# Binding the FAD synthase of Methanosarcina acetivorans

A methionine in a loop, next to a helix-borne phenylalanine, marks this site on the FAD synthase of Methanosarcina acetivorans. Facing it is a helical minibinder of 77 residues. The structures, and each verdict on whether a mutation strengthens, weakens or maintains binding, are computed rather than measured.

Target sequence: MLAGCYPRPGDLLTRVLATGTFDILHPGHVYFLTQARALGDELFVIIARDSNVTHKPKPIVPEEQRLEMVNALGTVDKALLGSEKDMFEPLKEIRPDIIVLGYDQHFDIELLEEELTKRGLPAKVVRVPLSKECPLCSTGAIIKAVLKRYG

Starting binder: MEYTAENFFEKAMEIFAEAKEKGLSDEELYEKSYKLMEEFGPHFSKSEISFLKFATEMGGHELQILNQAIFDVDKKL

Modelled complex:
């Protein structure tokens, strides 16, 4: 029954899960993942798949390339693309102890913790409370700077 | 029928398969997802809805359309 579970050295290790798009990487992403990694011993990251829904622009960087870039970060132990079919599969395979949300993710933390416990995947849900101040700390800011110089 | 998250996603997967087979537009897929959530949503607790939002947010195109429908219906519940 352990097929599909990520191995965990020792029972005392704390596994952290963060989620996000991570389009054009910038110091804000690094800050977020560094804060998430500091909460435990391993950091797993689920990366949003490509989509072009009406209220969200499609990411600039393709999902496989975004995955490669995040996997290369020193603070990340494993990055995965989001599931296309079984929305529960990544959580069951990773079994995180802590789930980290960005402040722009719109979930009720206590309700999410309650439901995870009911489903046998208990995890503490925390939100990163501060963003990093930097000159180009969003995909939009980077694109605007590029267009101003080369557009 | 039992109105569970598991049955909700089973039905959602059927809608996604139909969309691929028949070439449904994103608008048609959204409308079917919206109606599914209208049917199931009143039977979900607030914690179940929060989980559904989280679990669909990072997925592929069809799951992100479902995510939008979940949020849109929840606003009206």
């Amino acid at each position: 029954m352990l097929a599909g579970c990520y191995p965990r050295p020792g029972d005392l290790l704390t596994r952290v899960l963060a989620t996000g798009t991570f389009d054009i990487l910038h110091p804000g992403h690094v800050y977020f993942l560094t804060q998430a990694r500091a909460l435990g011993d391993e950091l797993f990251v689920i990366i949003a798949r490509d989509s072009n829904v009406t209220h969200k622009p499609k990411p600039i960087v393709p999902e496989e390339q975004r995955l490669e870039m995040v996997n290369a970060l020193g603070t990340v132990d494993k990055a995965l693309l989001g599931s296309e079919k079984d929305m529960f599969e990544p959580l069951k395979e990773i079994r995180p102890d802590i789930i980290v949300l960005g402040y722009d993710q719109h979930f009720d933390i206590e309700l999410l913790e309650e439901e995870l416990t009911k489903r046998g995947l208990p995890a503490k849900v925390v939100r990163v409370p501060l963003s990093k101040e930097c000159p180009l700390c969003s995909t939009g800011a980077i694109i605007k700077a590029v267009l101003k110089r080369y557009g | 029928m039992e109105y569970t998250a598991e049955n909700f996603f089973e039905k959602a997967m059927e809608i996604f398969a139909e969309a691929k087979e028949k070439g449904l537009s994103d608008e048609e897929l959204y409308e079917k997802s919206y109606k599914l959530m209208e049917e199931f949503g009143p039977h979900f607790s607030k914690s179940e809805i929060s989980f559904l939002k989280f679990a669909t947010e990072m997925g592929g195109h069809e799951l992100q359309i479902l995510n939008q429908a979940i949020f849109d219906v929840d606003k009206k519940l």

Every mutation is in the binder. Each variant is made from, and compared with, the working design, meaning the best one so far.

## The loop between helices 3 and 4

What does p.Met58Asn/p.Phe71Glu do to the starting binder?

Result: The pair is predicted to be harmless, but brings no gain and is not kept. Asn58 retains methionine's backbone hydrogen bond to target Arg49 and its contact with Ala48, while giving up target Thr19, Gly20 and Ile46. Binder position 71, in helix 4, has no steady partner on the target either way.

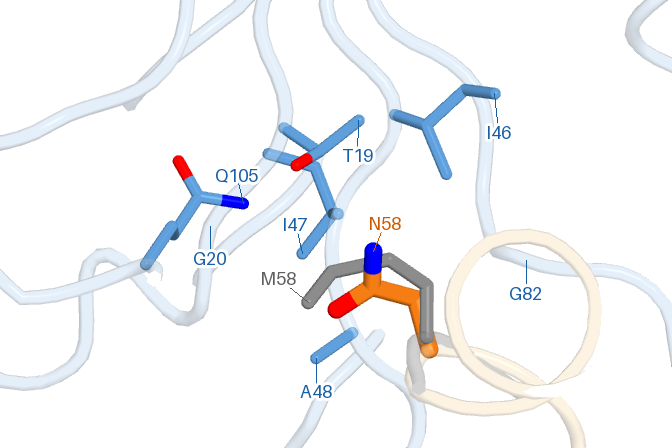
The p.Met58Asn mutation, with the old side chain gray, the new one orange, and target residues including Thr19, Ile46 and Ala48 blue. Throughout, dashed lines are the polar contacts of just the one model drawn; the discussion ignores those that don't recur across predictions.

How does p.Met58Thr fare?

Result: The modelled interaction gets stronger, and Thr58 enters the working design. It keeps the backbone bond and methionine's contacts with target Thr19, Ile46 and Ala48, though not Gly20. Binder Gly60 gains a backbone hydrogen bond to target Glu84. A short, branched side chain may cover this nonpolar patch while letting the loop settle better.

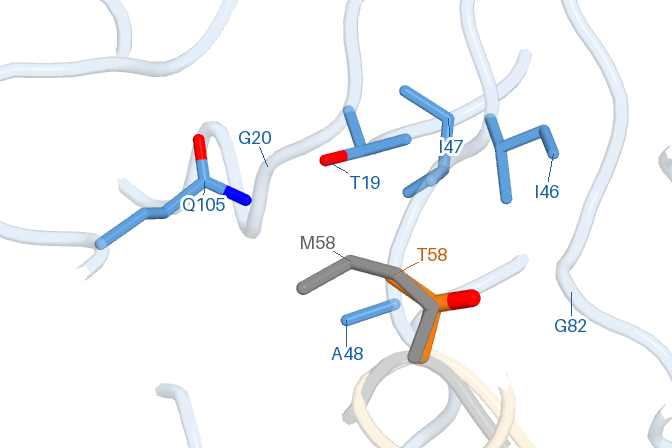
The p.Met58Thr mutation beside target Thr19, Ile46 and Ala48.

Further along the loop, what follows from p.Gly60Ser?

Result: The prediction is essentially unchanged, so glycine stays. Serine preserves the backbone bond to target Ser83 but trades the one to Glu84 for simple contact, suggesting that a small side chain fits without adding much.

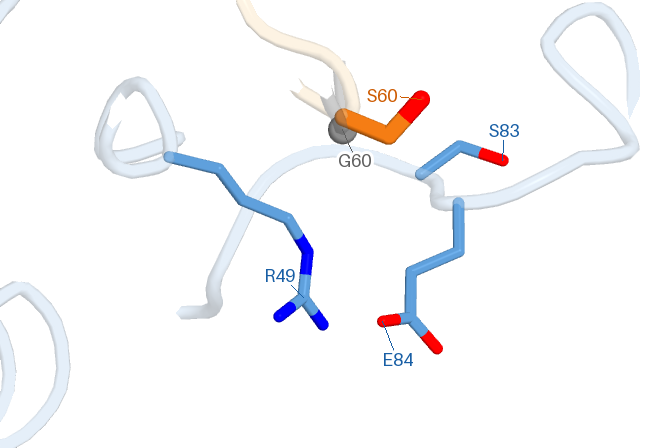
The p.Gly60Ser mutation with target Arg49, Ser83 and Glu84.

## Helix 3 and its neighbours

What is the effect of p.Ser45His, in the loop before helix 3?

Result: It comes out level in the prediction and is set aside. Serine only grazes target Glu115, and histidine only grazes target Glu114, as befits a peripheral position.

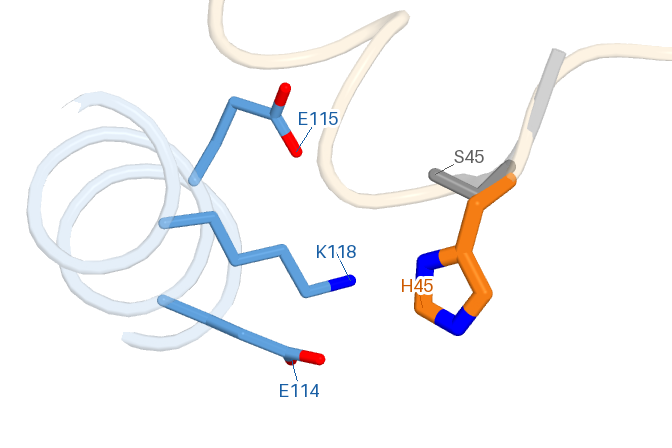
The p.Ser45His mutation near target Glu114, Glu115 and Lys118.

Within helix 3, how does p.Ser47Lys compare?

Result: The modelled interaction gets far weaker. Ser47 lies against target Leu111, Glu114 and Glu115, hydrogen bonding to the last. Lysine keeps Leu111 but pairs with target Asp108, and the salt bridge from binder Glu6 to target Arg119 disappears. Accommodating the longer side chain may shift the binder, so serine stays.

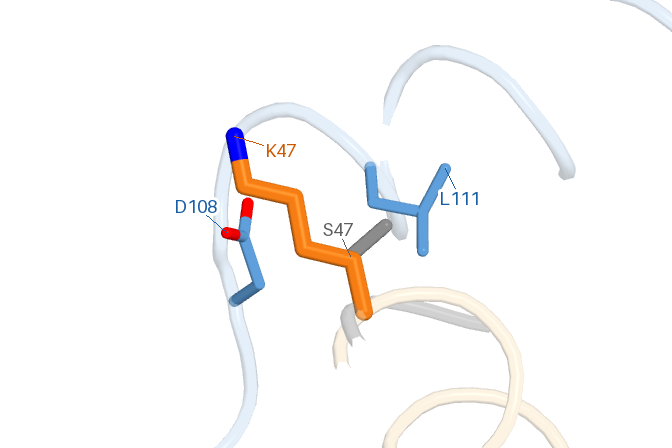
The p.Ser47Lys mutation with target Asp108 and Leu111, the old binder laid onto the new pose.

What happens with p.Glu6Phe in helix 1?

Result: It is predicted to be very harmful and is dropped. Phenylalanine cannot form glutamate's salt bridge with target Arg119. That loss is a plausible cause, but the variant cannot be placed reliably, so its contacts are unknown.

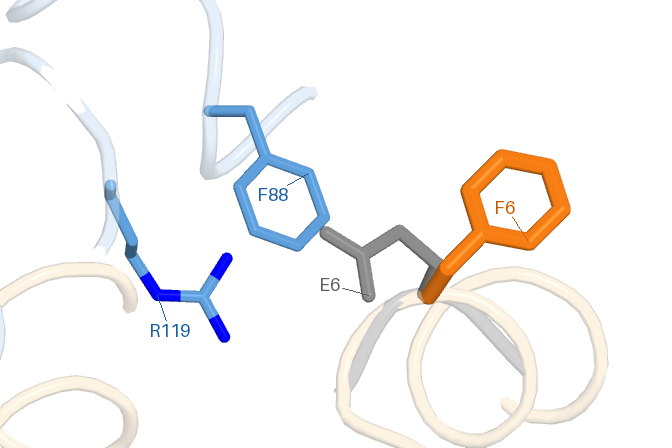
The p.Glu6Phe variant laid onto the earlier design's pose, with target Phe88 and Arg119.

Where does p.Leu63Asn, in helix 4, rank?

Result: It comes out behind in the prediction, and leucine stays. Leu63 rests against target Lys85 and Met87, whereas asparagine merely brushes target Ser83, Glu84 and Met87. Binder His61 gains a bond to the backbone of target Asn52, but Gly60 loses its bond to target Glu84. Leucine's nonpolar surface probably suits this target loop better.

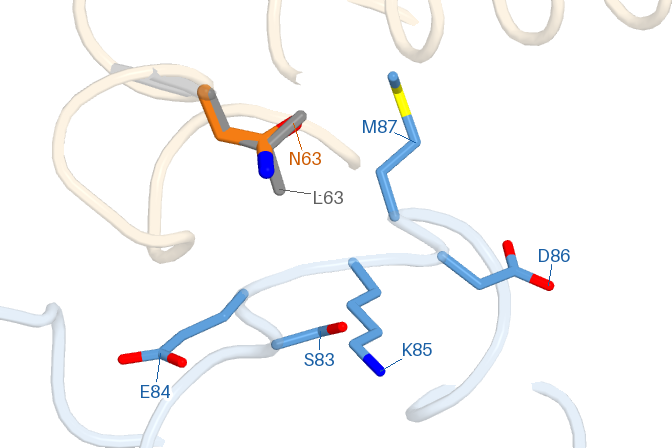
The p.Leu63Asn mutation beside target Ser83 through Met87.

Back in helix 3, what does p.Phe54Met do?

Result: Predicted binding weakens sharply, and phenylalanine is retained. Its ring sits among target Thr19, Leu91, Ile99, Leu101, Phe107 and Leu112. Methionine reaches only Leu91, Phe107 and Leu112, suggesting that this hydrophobic pocket needs the breadth of a ring.

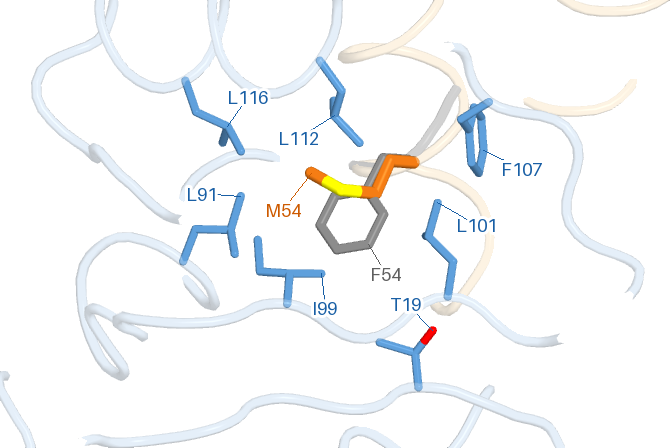
The p.Phe54Met mutation among target Leu91, Ile99, Leu101, Phe107 and Leu112.

How does the pair p.Glu48His/p.Ala55Tyr perform?

Result: It falls far behind in the prediction and is discarded. In the working design, Glu48 lies close to the like-charged target Glu115, and Ala55 touches target Met87. Tyrosine may be too bulky there, but the variant has no dependable bound model, and neither mutation is tested alone.

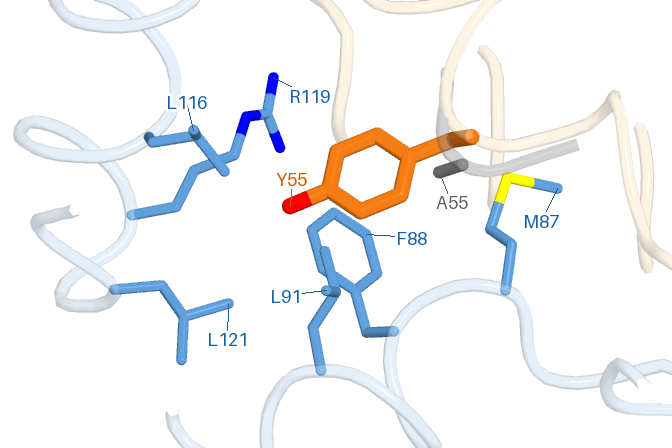
The p.Ala55Tyr mutation with target Met87, Phe88 and Leu91.

## Helices 1 and 4

What comes of p.Glu6Trp?

Result: The modelled interaction gets weaker, so Glu6 remains. Tryptophan leans on target Phe88 but forfeits the salt bridge with Arg119. Both aromatic replacements lose ground, which points to the value of the charge pair, though the contacts do not explain why phenylalanine costs more.

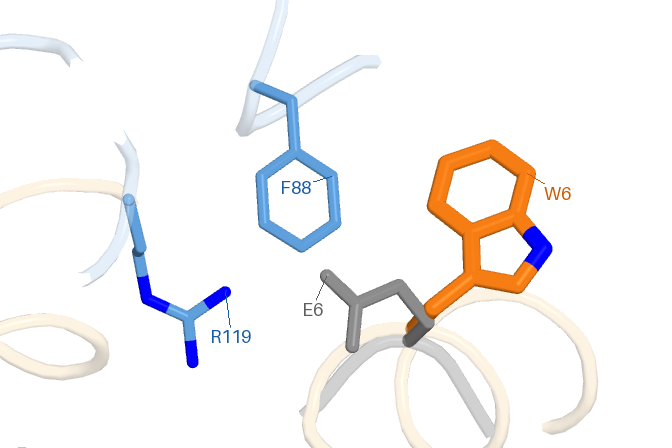
The p.Glu6Trp mutation beside target Phe88 and Arg119.

How does helix 4 take p.Gln64Tyr?

Result: The mutation is predicted to be harmful and is not kept. Glutamine touches target Ser51 and hydrogen bonds to the backbone of Arg49. Tyrosine keeps Ser51, reaches target Val53 and bonds to Lys56, which apparently does not repay the lost backbone bond.

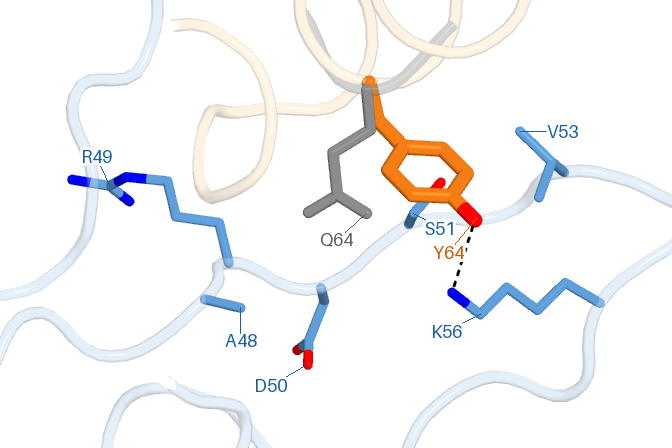
The p.Gln64Tyr mutation with target Arg49, Ser51, Val53 and Lys56.

One turn along, what about p.Gln68Met?

Result: Predicted binding holds steady, and glutamine stays. Both side chains rest against target His55, a contact that seems not to need the amide.

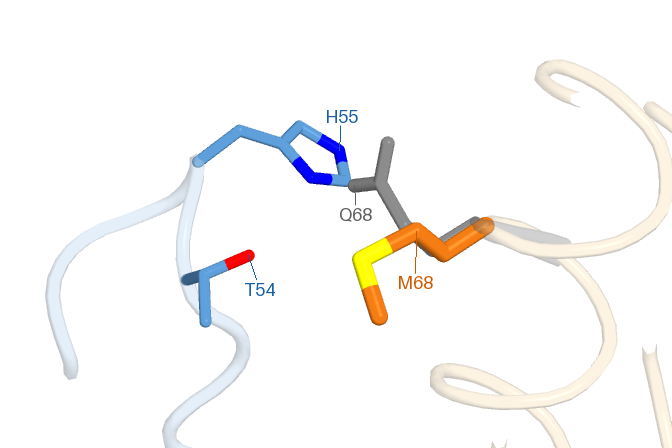
The p.Gln68Met mutation near target Thr54 and His55.

In helix 1, what is the outcome of p.Phe9Asn?

Result: It comes out ahead in the prediction, and Asn9 joins the working design. Phenylalanine lies along target Lys85 through Phe88. Asparagine still touches Met87 and Phe88, and adds hydrogen bonds to target Asp86 and the backbone of Met87. Binder Phe8, Met13 and Phe16 gain contacts with this loop, while helix 3 loses some of its own. The amide probably satisfies polar groups that a ring can only cover.

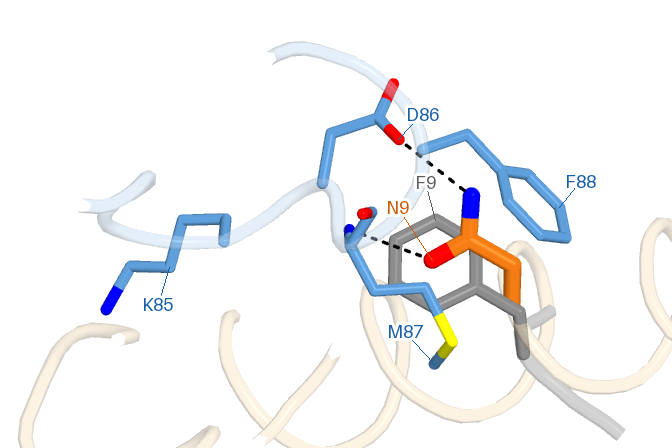
The p.Phe9Asn mutation with target Lys85, Asp86, Met87 and Phe88.

## The face of helix 3 and its flanks

What does p.Leu52Lys do?

Result: Predicted binding is far weaker, so leucine stays. Leu52 makes only glancing contact with target Met87, and the variant has no reliable placement, so the contacts do not explain the loss. A charge here might disturb the binder's own packing.

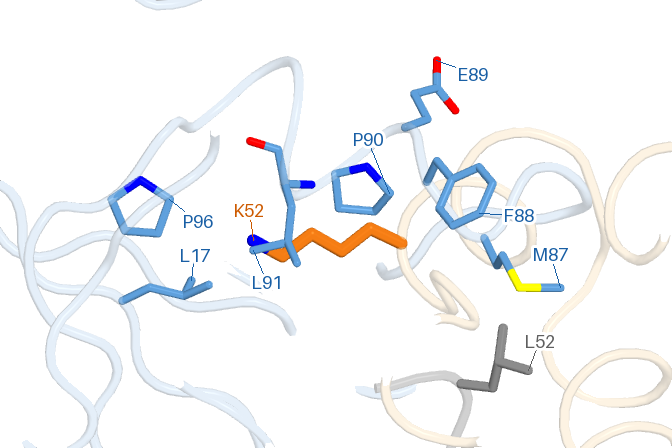
The p.Leu52Lys variant laid onto the earlier design's pose, with target Met87, Phe88 and Leu91.

How does p.Ala5Ile/p.Thr58Met compare?

Result: The modelled interaction gets weaker, and neither mutation is kept. Ile5 presses on target Phe88 and Arg119, which alanine only skims, and Met58 adds target Thr19 and Gly20. However, binder Phe54 loses Thr19, Phe51 loses target Leu112, and Glu57 loses its hydrogen bond to target Gln105. This fits the earlier preference for Thr58, although Ile5 may contribute.

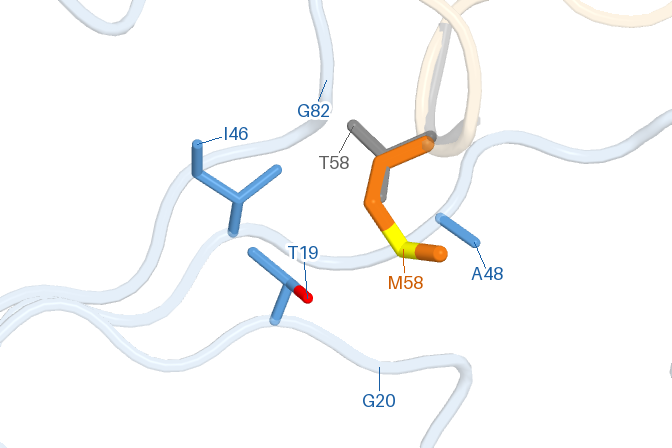
The p.Thr58Met mutation beside target Thr19, Gly20, Ile46 and Ala48.

What follows from p.Leu52Pro/p.Glu57Leu?

Result: The pair is predicted to be very harmful and is dropped. Glu57 touches target Phe107, hydrogen bonds to Gln105 and makes a backbone bond with Lys56. Leucine lacks its polar end, and proline in place of Leu52 could distort helix 3. Either might be responsible, since no trustworthy complex emerges to show new contacts.

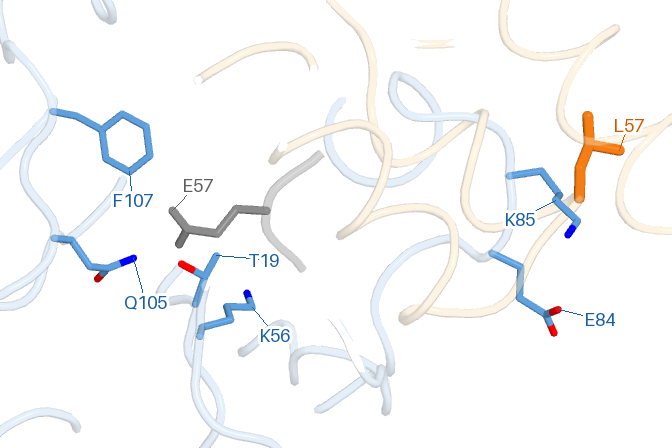
The p.Glu57Leu mutation with target Lys56, Gln105 and Phe107, the variant laid onto the earlier design's pose.

Where does p.Asn9Trp/p.His61Asn land?

Result: It comes out behind in the prediction, leaving the working design intact. Trp9 bonds to the backbone of target Lys85 in place of asparagine's bonds to Asp86 and Met87, and binder Phe8, Met13 and Phe16 lose contacts with that loop. In helix 4, Asn61 swaps histidine's bond to target Ser51 for one to the backbone of Asn52. A bulky residue 9 may push helix 1 away, but the two effects cannot be separated.

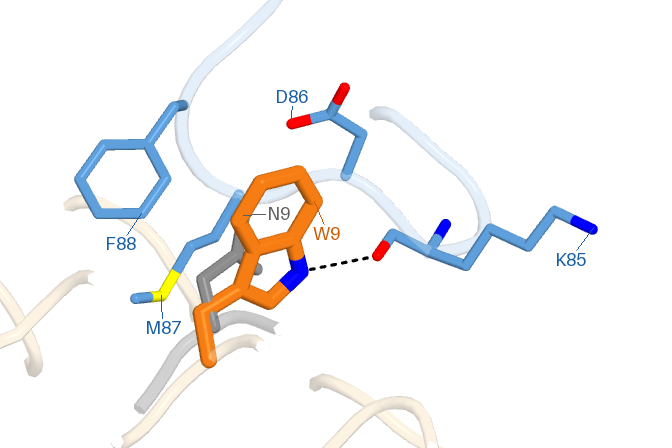
The p.Asn9Trp mutation with target Lys85, Asp86, Met87 and Phe88.

What is the effect of p.Ser50Glu/p.Phe51Leu?

Result: The pair is predicted to be helpful, and both mutations are carried forward. Ser50 scarcely reaches target Phe107, Asp108, Leu111 and Leu112, whereas glutamate lies against them all and hydrogen bonds to the Asp108 backbone. Leu51 keeps target Phe88, Leu112, Glu115 and Leu116, releasing Leu91 and Arg119. Binder Ala5, Leu52 and Ala55 now meet target Phe88. Longer reach at 50 and less bulk at 51 may seat the helix more closely, though neither can be credited alone.

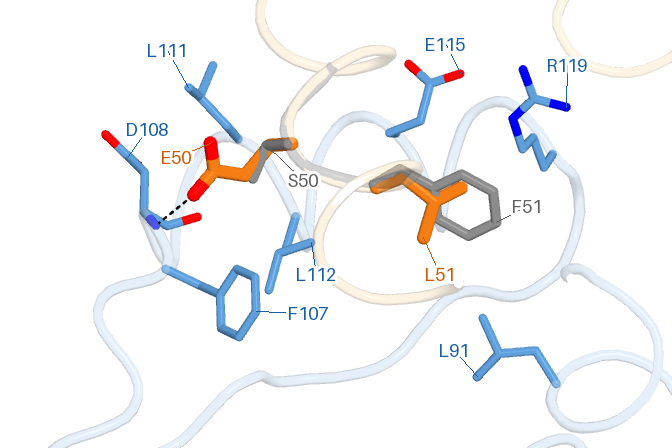
The p.Ser50Glu/p.Phe51Leu mutations with target Phe107, Asp108, Leu111, Leu112 and Glu115.

## The whole interface

The best design carries p.Phe9Asn/p.Ser50Glu/p.Phe51Leu/p.Met58Thr. It comes out far ahead of the start in the prediction, with a confidently modelled interface.

Final binder: MEYTAENFNEKAMEIFAEAKEKGLSDEELYEKSYKLMEEFGPHFSKSEIELLKFATETGGHELQILNQAIFDVDKKL

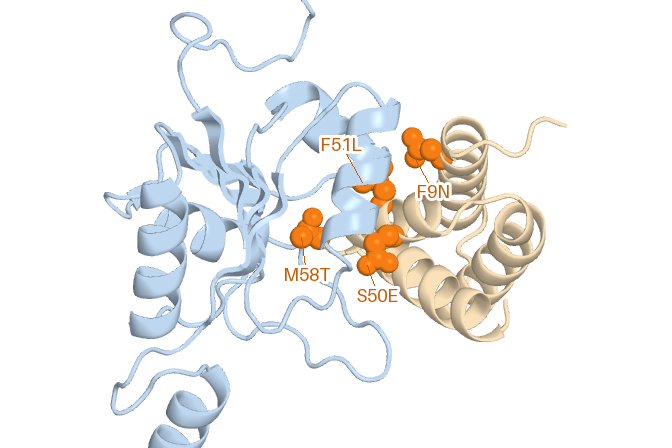
The final complex, with the target pale blue, the binder pale orange and side chains that differ from the start as orange spheres.

The predictions favor a binder whose helix 3 fills the target's hydrophobic surface, with an aromatic ring at 54 against target Ile99, Phe107 and Leu112, and Glu50 and Leu51 together alongside. They also favor keeping small Ser47 by target Glu115, and nonpolar Leu52 and Leu63 near target Phe88 and Met87. Support for Ala55 and Glu57 comes only from paired mutations.

Around this core, the models prefer well-placed polar groups: Glu6 paired with target Arg119, Asn9 bonded to target Asp86 and Met87, and Gln64 and a compact Thr58 holding the backbone of target Arg49. Binder positions 45, 60, 68 and probably 71 tolerate the mutations tried. The predictions argue against aromatic rings at 6, 9 and 64, lysine at 47 or 52, methionine at 54 and asparagine at 63.